Nanobody design against GrlR

The target was the negative regulator GrlR from Acinetobacter: MKDGIFYVVFRNSGHGFGEGTVVINNNKINGGDPNHTYSGHIEDNLVKLTVHKHRKSALSIFDQESNYRINLTFQESGFGFSLKGHVEDNQNITIEADAKFIGELAI

The starting nanobody, numbered sequentially rather than by an antibody scheme, was: QVQLVESGGGLAKPGGSLRLSCVATGTDIFVATLGWYRQAPGKDRELVAEINFLGDTKYADSVKGRFTISRDDAKNAVYLQMSDLKSEDTAVYYCNILRTRGGYGGSYVYDYWGQGTRVTVSS

No experiments stand behind these structures and binding outcomes; all are computed predictions.

1. The first trial made the swap F30→V in CDR1, where the phenylalanine lay against the target's Y7 and K100. The variant showed far poorer predicted binding and was dropped. It could not be placed reliably on the target, so no new contacts could be read. Valine, short and branched close to the backbone, may have suited this loop poorly in the starting pose.

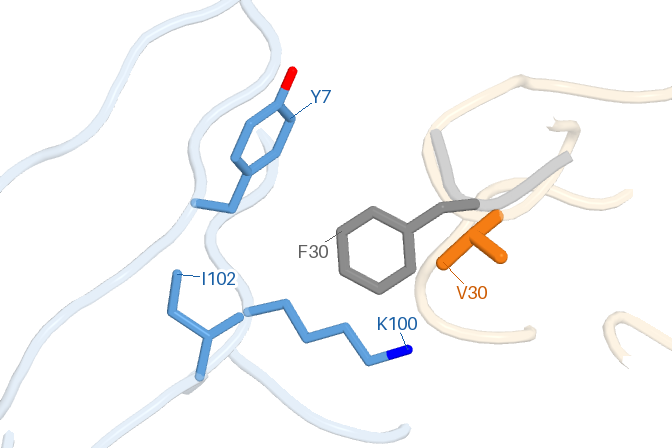
F30→V near the target's Y7, K100 and I102, with the old side chain gray, the new one orange and target residues blue. Only one of the repeated predictions is pictured each time, with dashes for its possible hydrogen bonds; the text follows the consensus of the predictions, so the two can differ.

2. R99→K changed a CDR3 arginine that formed a salt bridge with the target's E19. Taken on its own, the swap appeared binding-neutral in the model, and the parent sequence (the best design so far) stayed. The lysine made no lasting contact, but the binder's R101 paired with E19 instead, perhaps making up the loss.

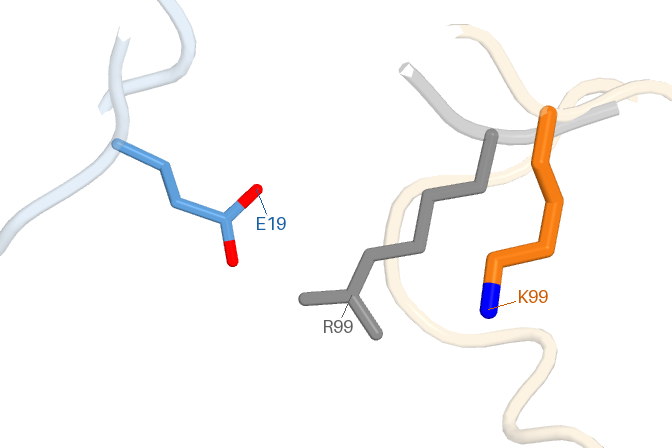
R99→K beside the target's E19.

3. This trial combined F53→I in CDR2 with T100→V and Y104→F in CDR3. F53 had rested on the target's Y7, V9, D98 and K100, T100 had hydrogen-bonded to the backbone of target G16, and Y104 had only grazed target N35 and S57. Swapped into the parent sequence, the trio left predicted binding about the same and was not kept. The pose shifted, with I53 keeping the old contacts, V100 lying along target G16 to G18, and F104 settling among target F10, F17, H36, Y38, V51, F62 and I70. That largely hydrophobic pocket should suit a ring without a hydroxyl, but lost packing at binder F30, V31 and D56 may have offset the gain.

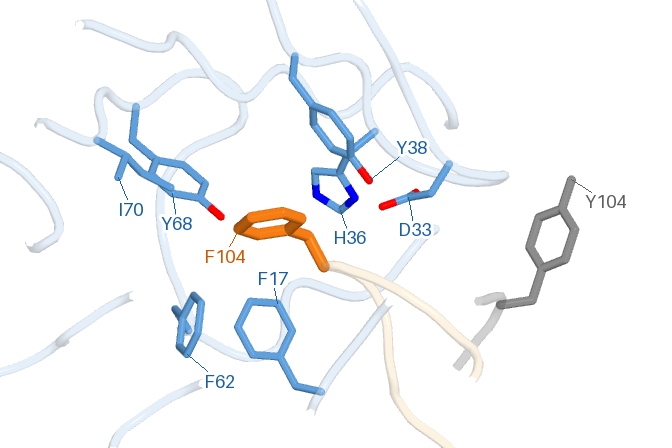
Y104→F with the old binder laid onto the new pose, among target residues including F17, H36, Y38, F62 and I70.

4. D56→N in CDR2 came with R99→L and R101→L in CDR3. D56 had hydrogen-bonded to the target's S77 and G78 backbone, R99 had paired with target E19, and R101 had brushed target G16 and E19. In silico, the set lowered affinity sharply, and it was discarded. No dependable pose emerged. Removing both arginines that could pair with E19 was a plausible cause, though the swaps were not separated here.

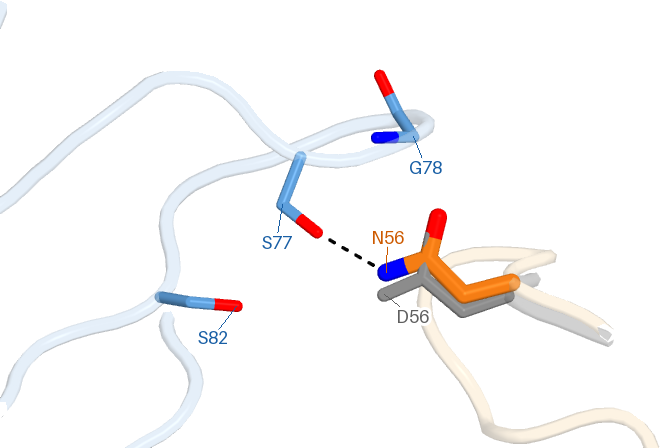
D56→N near the target's S77, G78 and S82.

5. L54→F in CDR2 was tried with G103→R and Y104→M in CDR3. L54 had nestled against the target's S77, G80, D98 and K100, with a backbone hydrogen bond to F79. The other two had made only glancing contact around target N35. The model estimated that these swaps greatly diminished binding, so the parent sequence stood. The variant had no trustworthy pose. Crowding by the larger side chains at 54 or 103 was possible, but no single swap could be blamed.

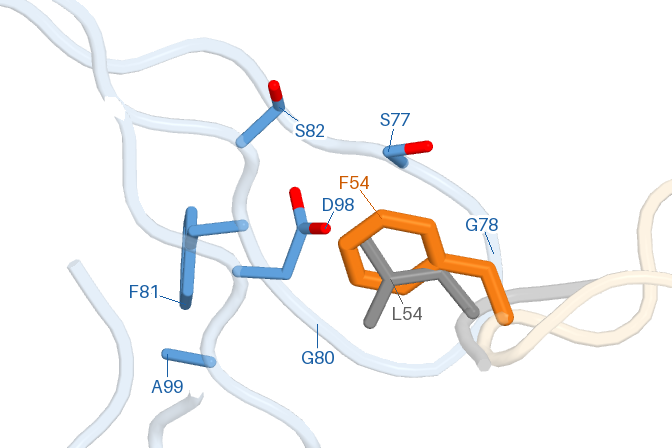
L54→F beside target residues including S77, G80, S82 and D98.

6. F53→I and Y104→F returned, now with G103→S. As before, F53 had lain on the target's Y7, V9, D98 and K100, while G103 and Y104 had hardly reached target N35. In this variant, the binder's predicted hold was stronger, and it became the parent sequence. The pose shifted, and F104 packed among target F10, F17, H36, V51, F62 and I70, its backbone bonding to D33. S103 fitted against target D33 and N35 and hydrogen-bonded to N35, while I53 lost touch with target V9. Since trial 3 shared two of these swaps, the difference lay in adding S103, retaining T100, or both. The serine may have steadied the loop beside the pocket.

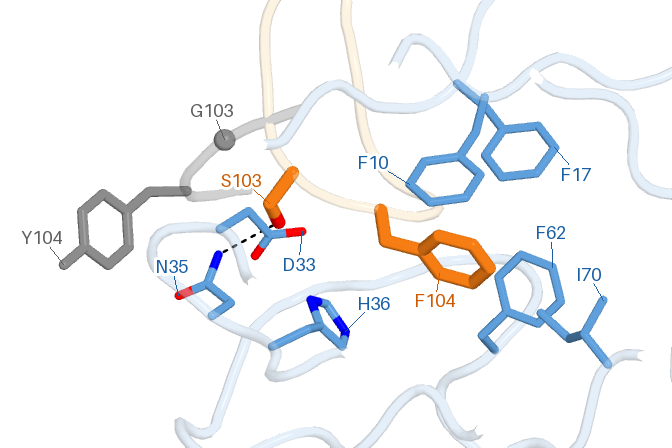
Y104→F and G103→S with the old binder laid onto the new pose, near the target's F10, F17, D33, N35, H36, F62 and I70.

7. S103→R replaced the serine that sat against the target's D33 and N35. The variant showed much poorer predicted binding and was set aside. The model found no convincing pose. Although an acidic residue was nearby, the long arginine probably fitted this spot less easily than serine and could not reproduce its short hydrogen bond.

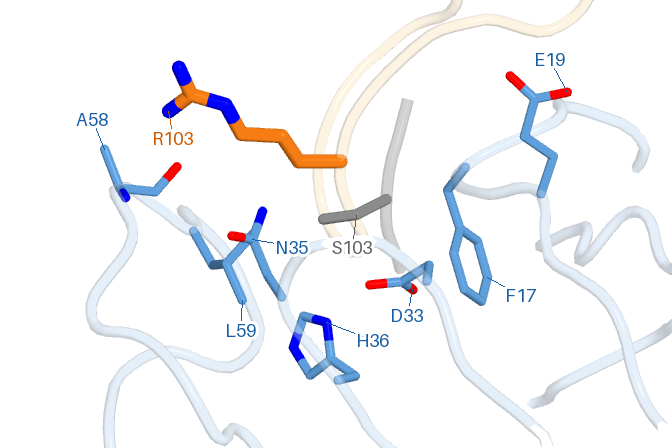
S103→R with the variant laid onto the earlier design's pose, near target residues including F17, E19, D33 and N35.

8. R101→K, G105→L and S107→K all fell in CDR3. In the parent sequence, R101 paired with the target's E19, G105 bonded backbone to backbone with target F17, and S107 hydrogen-bonded to the target backbone from G16 to G18. Taken together, the swaps appeared to disfavor binding strongly in the model, and none was kept. The binder's placement became uncertain. A loop running so close to the target's backbone may have lacked room for leucine or lysine.

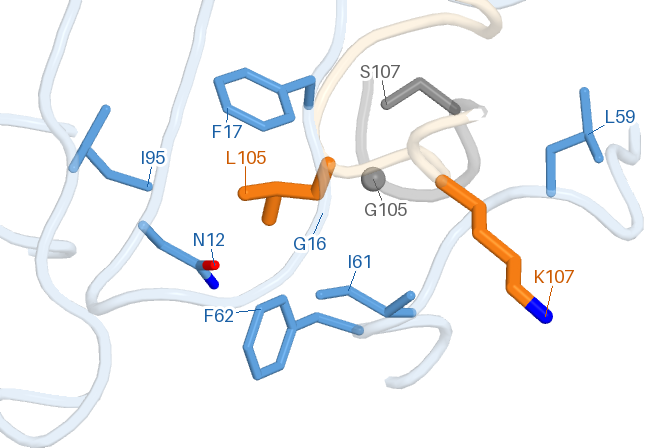
G105→L and S107→K near target residues including G16, F17, L59, I61 and F62.

9. L54→P altered the CDR2 leucine that touched the target's S77, G80, S82, D98 and K100 and bonded to the F79 backbone. Swapped into the parent sequence, it severely impaired predicted binding and was dropped. There was no reliable pose to inspect. Proline lacks a backbone NH and restricts the loop's shape, so it could have cost both the hydrogen bond and the leucine's packing.

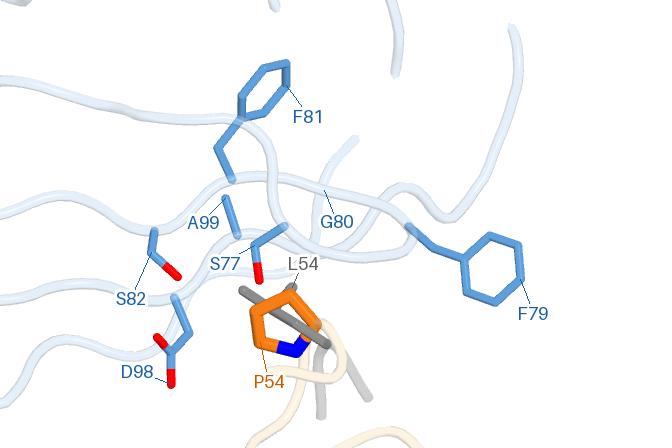
L54→P beside target residues including S77, F79, G80, S82 and D98.

10. V31→L lengthened a CDR1 side chain that leaned on the target's Y7. In silico, affinity was essentially unaltered, and valine stayed. Leucine touched the same tyrosine and nothing new, so its extra carbon apparently had little to add.

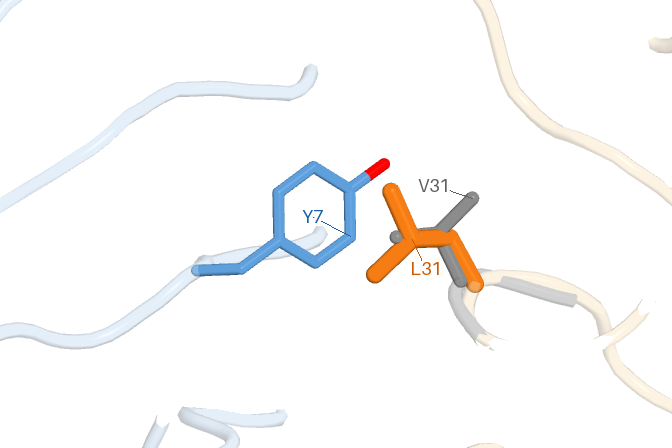
V31→L next to the target's Y7.

11. D56→N was tested alone, at a CDR2 position that hydrogen-bonded to the target's S77. The model estimated that binding barely changed, and the parent sequence was retained. Asparagine made the same bond, suggesting that the negative charge was dispensable. This also pointed toward the arginine swaps in trial 4, although that trial had a different parent sequence.

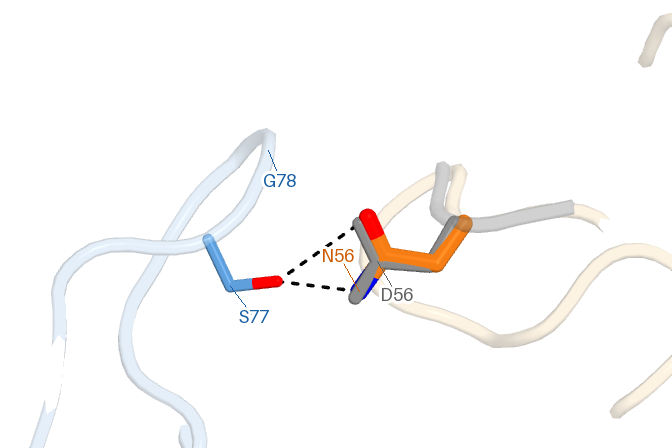
D56→N near the target's S77 and G78.

12. S103→K again changed the serine that met the target's D33 and hydrogen-bonded to N35. In this variant, the predicted hold was far weaker, and serine stayed. The pose moved, leaving the lysine only skimming target G16 and F17. Binder I53 came away from target Y7, and binder T100 from target V9 and G18. As with arginine, a long basic side chain seemed a poor substitute for a small polar one.

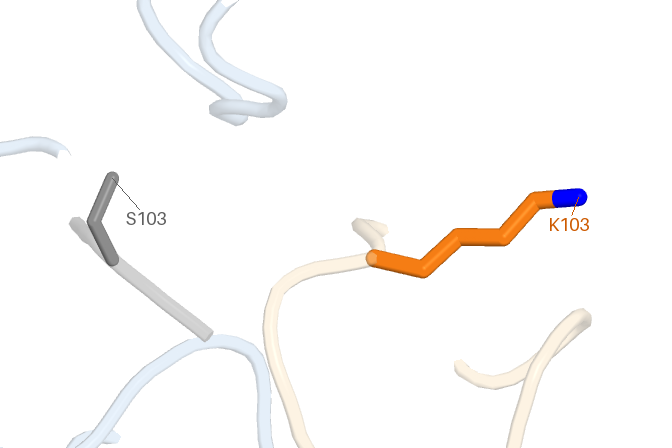
S103→K with the old binder laid onto the new pose and no target residue within drawing range.

13. R99→Y, F104→H and V109→H were combined in CDR3. R99 had paired with the target's E19, F104 had filled the hydrophobic pocket, and V109 had grazed target G16. The variant showed poorer predicted binding and was not carried forward. Y99 found no steady partner, and H104 kept only H36 among its pocket packing contacts, while bonding to the target's F17 backbone. H109 gained a hydrogen bond to target H15. The more polar ring at 104 and the missing salt bridge were both plausible costs.

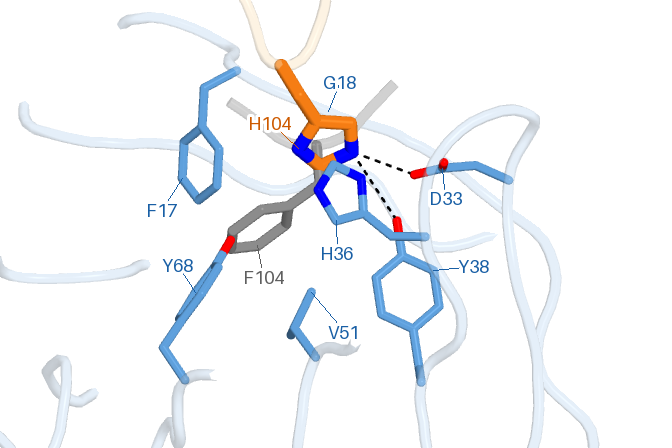
F104→H among target residues including F17, D33, H36, Y38 and V51.

14. S107→G removed a CDR3 side chain that touched the target's F17 and hydrogen-bonded to the backbone from G16 to G18. Taken on its own, the swap appeared to favor binding in the model, and it entered the parent sequence. G107 bonded backbone to backbone with target F17, and binder V109 gained contact with target H15. Glycine's small size and flexibility may have let the loop lie more comfortably along that strand.

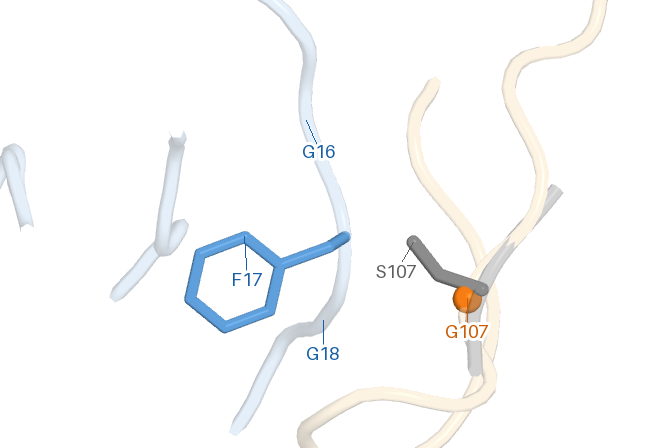
S107→G beside the target's G16, F17 and G18.

15. F30→N in CDR1 came with R101→I and Y108→K in CDR3. F30 had packed against the target's K100 and I102, with a backbone bond to K100. R101 had paired with target E19, and Y108 had no regular partner. Swapped into the parent sequence, the three boosted predicted binding and were all kept. N30 retained only the backbone bond, I101 hardly touched E19, K108 made no stable contact, and binder T100 picked up target F17. These contacts did not explain the gain, and no swap could take individual credit. Despite trial 1, a ring at binder position 30 was evidently unnecessary in this setting.

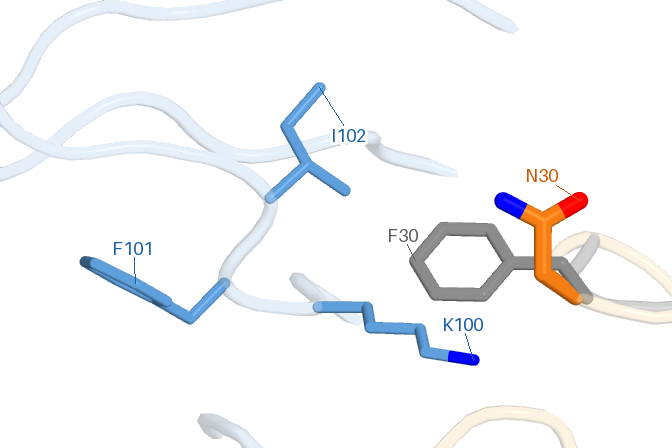
F30→N near the target's K100, F101 and I102.

16. D56→T in CDR2 was joined by S103→R and G106→R in CDR3. D56 had hydrogen-bonded to the target's S77, S103 to target N35, and G106 to the target's F17 backbone. In silico, the combination lowered affinity, and the parent sequence stayed. T56 kept its bond, while R103 lay on target D33, P34 and N35 without the serine's hydrogen bond. R106 kept its backbone bond and reached target S57, L59 and D63, forming a salt bridge with D63. However, binder F104 and G105 lost their backbone bonds to target S60 and I61, so the arginines may have gained surface contacts at the expense of the loop's fit.

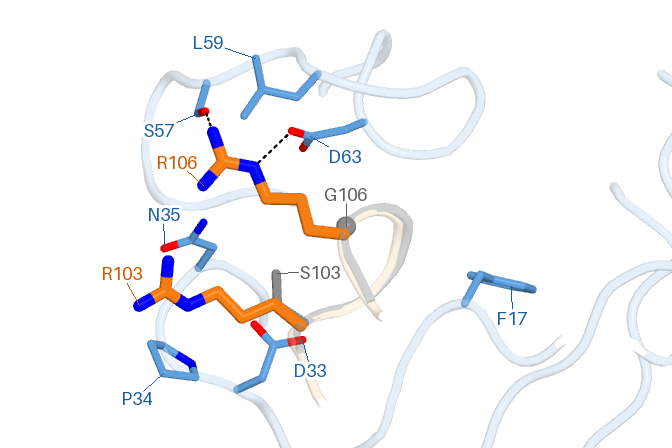
S103→R and G106→R near target residues including F17, D33, N35, L59 and D63.

The best design came from trial 15 and carried F30→N, F53→I, R101→I, G103→S, Y104→F, S107→G and Y108→K. Its predicted binding was far better than the starting nanobody's, and its interface was modelled with confidence.

Its sequence was: QVQLVESGGGLAKPGGSLRLSCVATGTDINVATLGWYRQAPGKDRELVAEINILGDTKYADSVKGRFTISRDDAKNAVYLQMSDLKSEDTAVYYCNILRTIGSFGGGKVYDYWGQGTRVTVSS

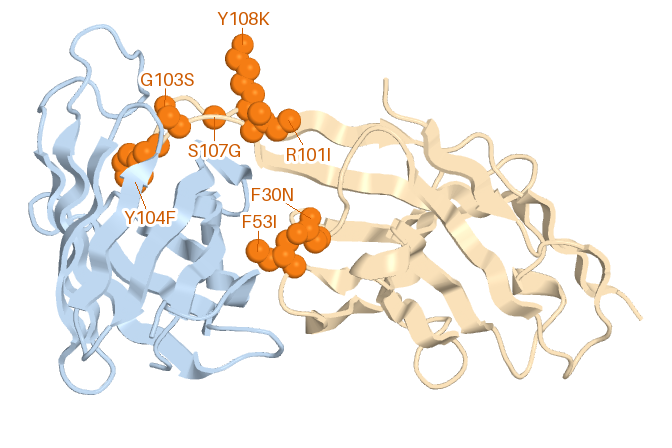
The whole final complex, with the target pale blue, the binder pale orange and side chains that differ from the start as orange spheres.

Overall, the predictions favored a CDR3 with phenylalanine at 104, seated among the target's F10, F17, H36, V51, F62 and I70. Beside it they favored a small polar serine at 103, bonding to target N35, and glycines at 105 to 107, whose backbones bonded to target F17. Binder T100 lay on target V9 and G16 to G18. Binder R99 paired with target E19, and a second arginine at 101 was not required.

Outside CDR3, the favored design placed L54 against the target's S77, G80, S82, D98 and K100, with its backbone bonded to F79. Aliphatic residues at binder 31 and 53 covered target Y7, and either aspartate or asparagine at 56 served target S77. Target K100 was held by the backbones of binder 30 and 53 and a salt bridge from framework D73.

The clearest swaps to avoid, by these predictions, were proline at 54, arginine or lysine at 103, and valine at 30 in the starting design. Bulky residues at 105 to 107, histidine or methionine at 104, phenylalanine at 54 and removal of both arginines near target E19 also looked unfavorable, though each was seen only alongside other swaps.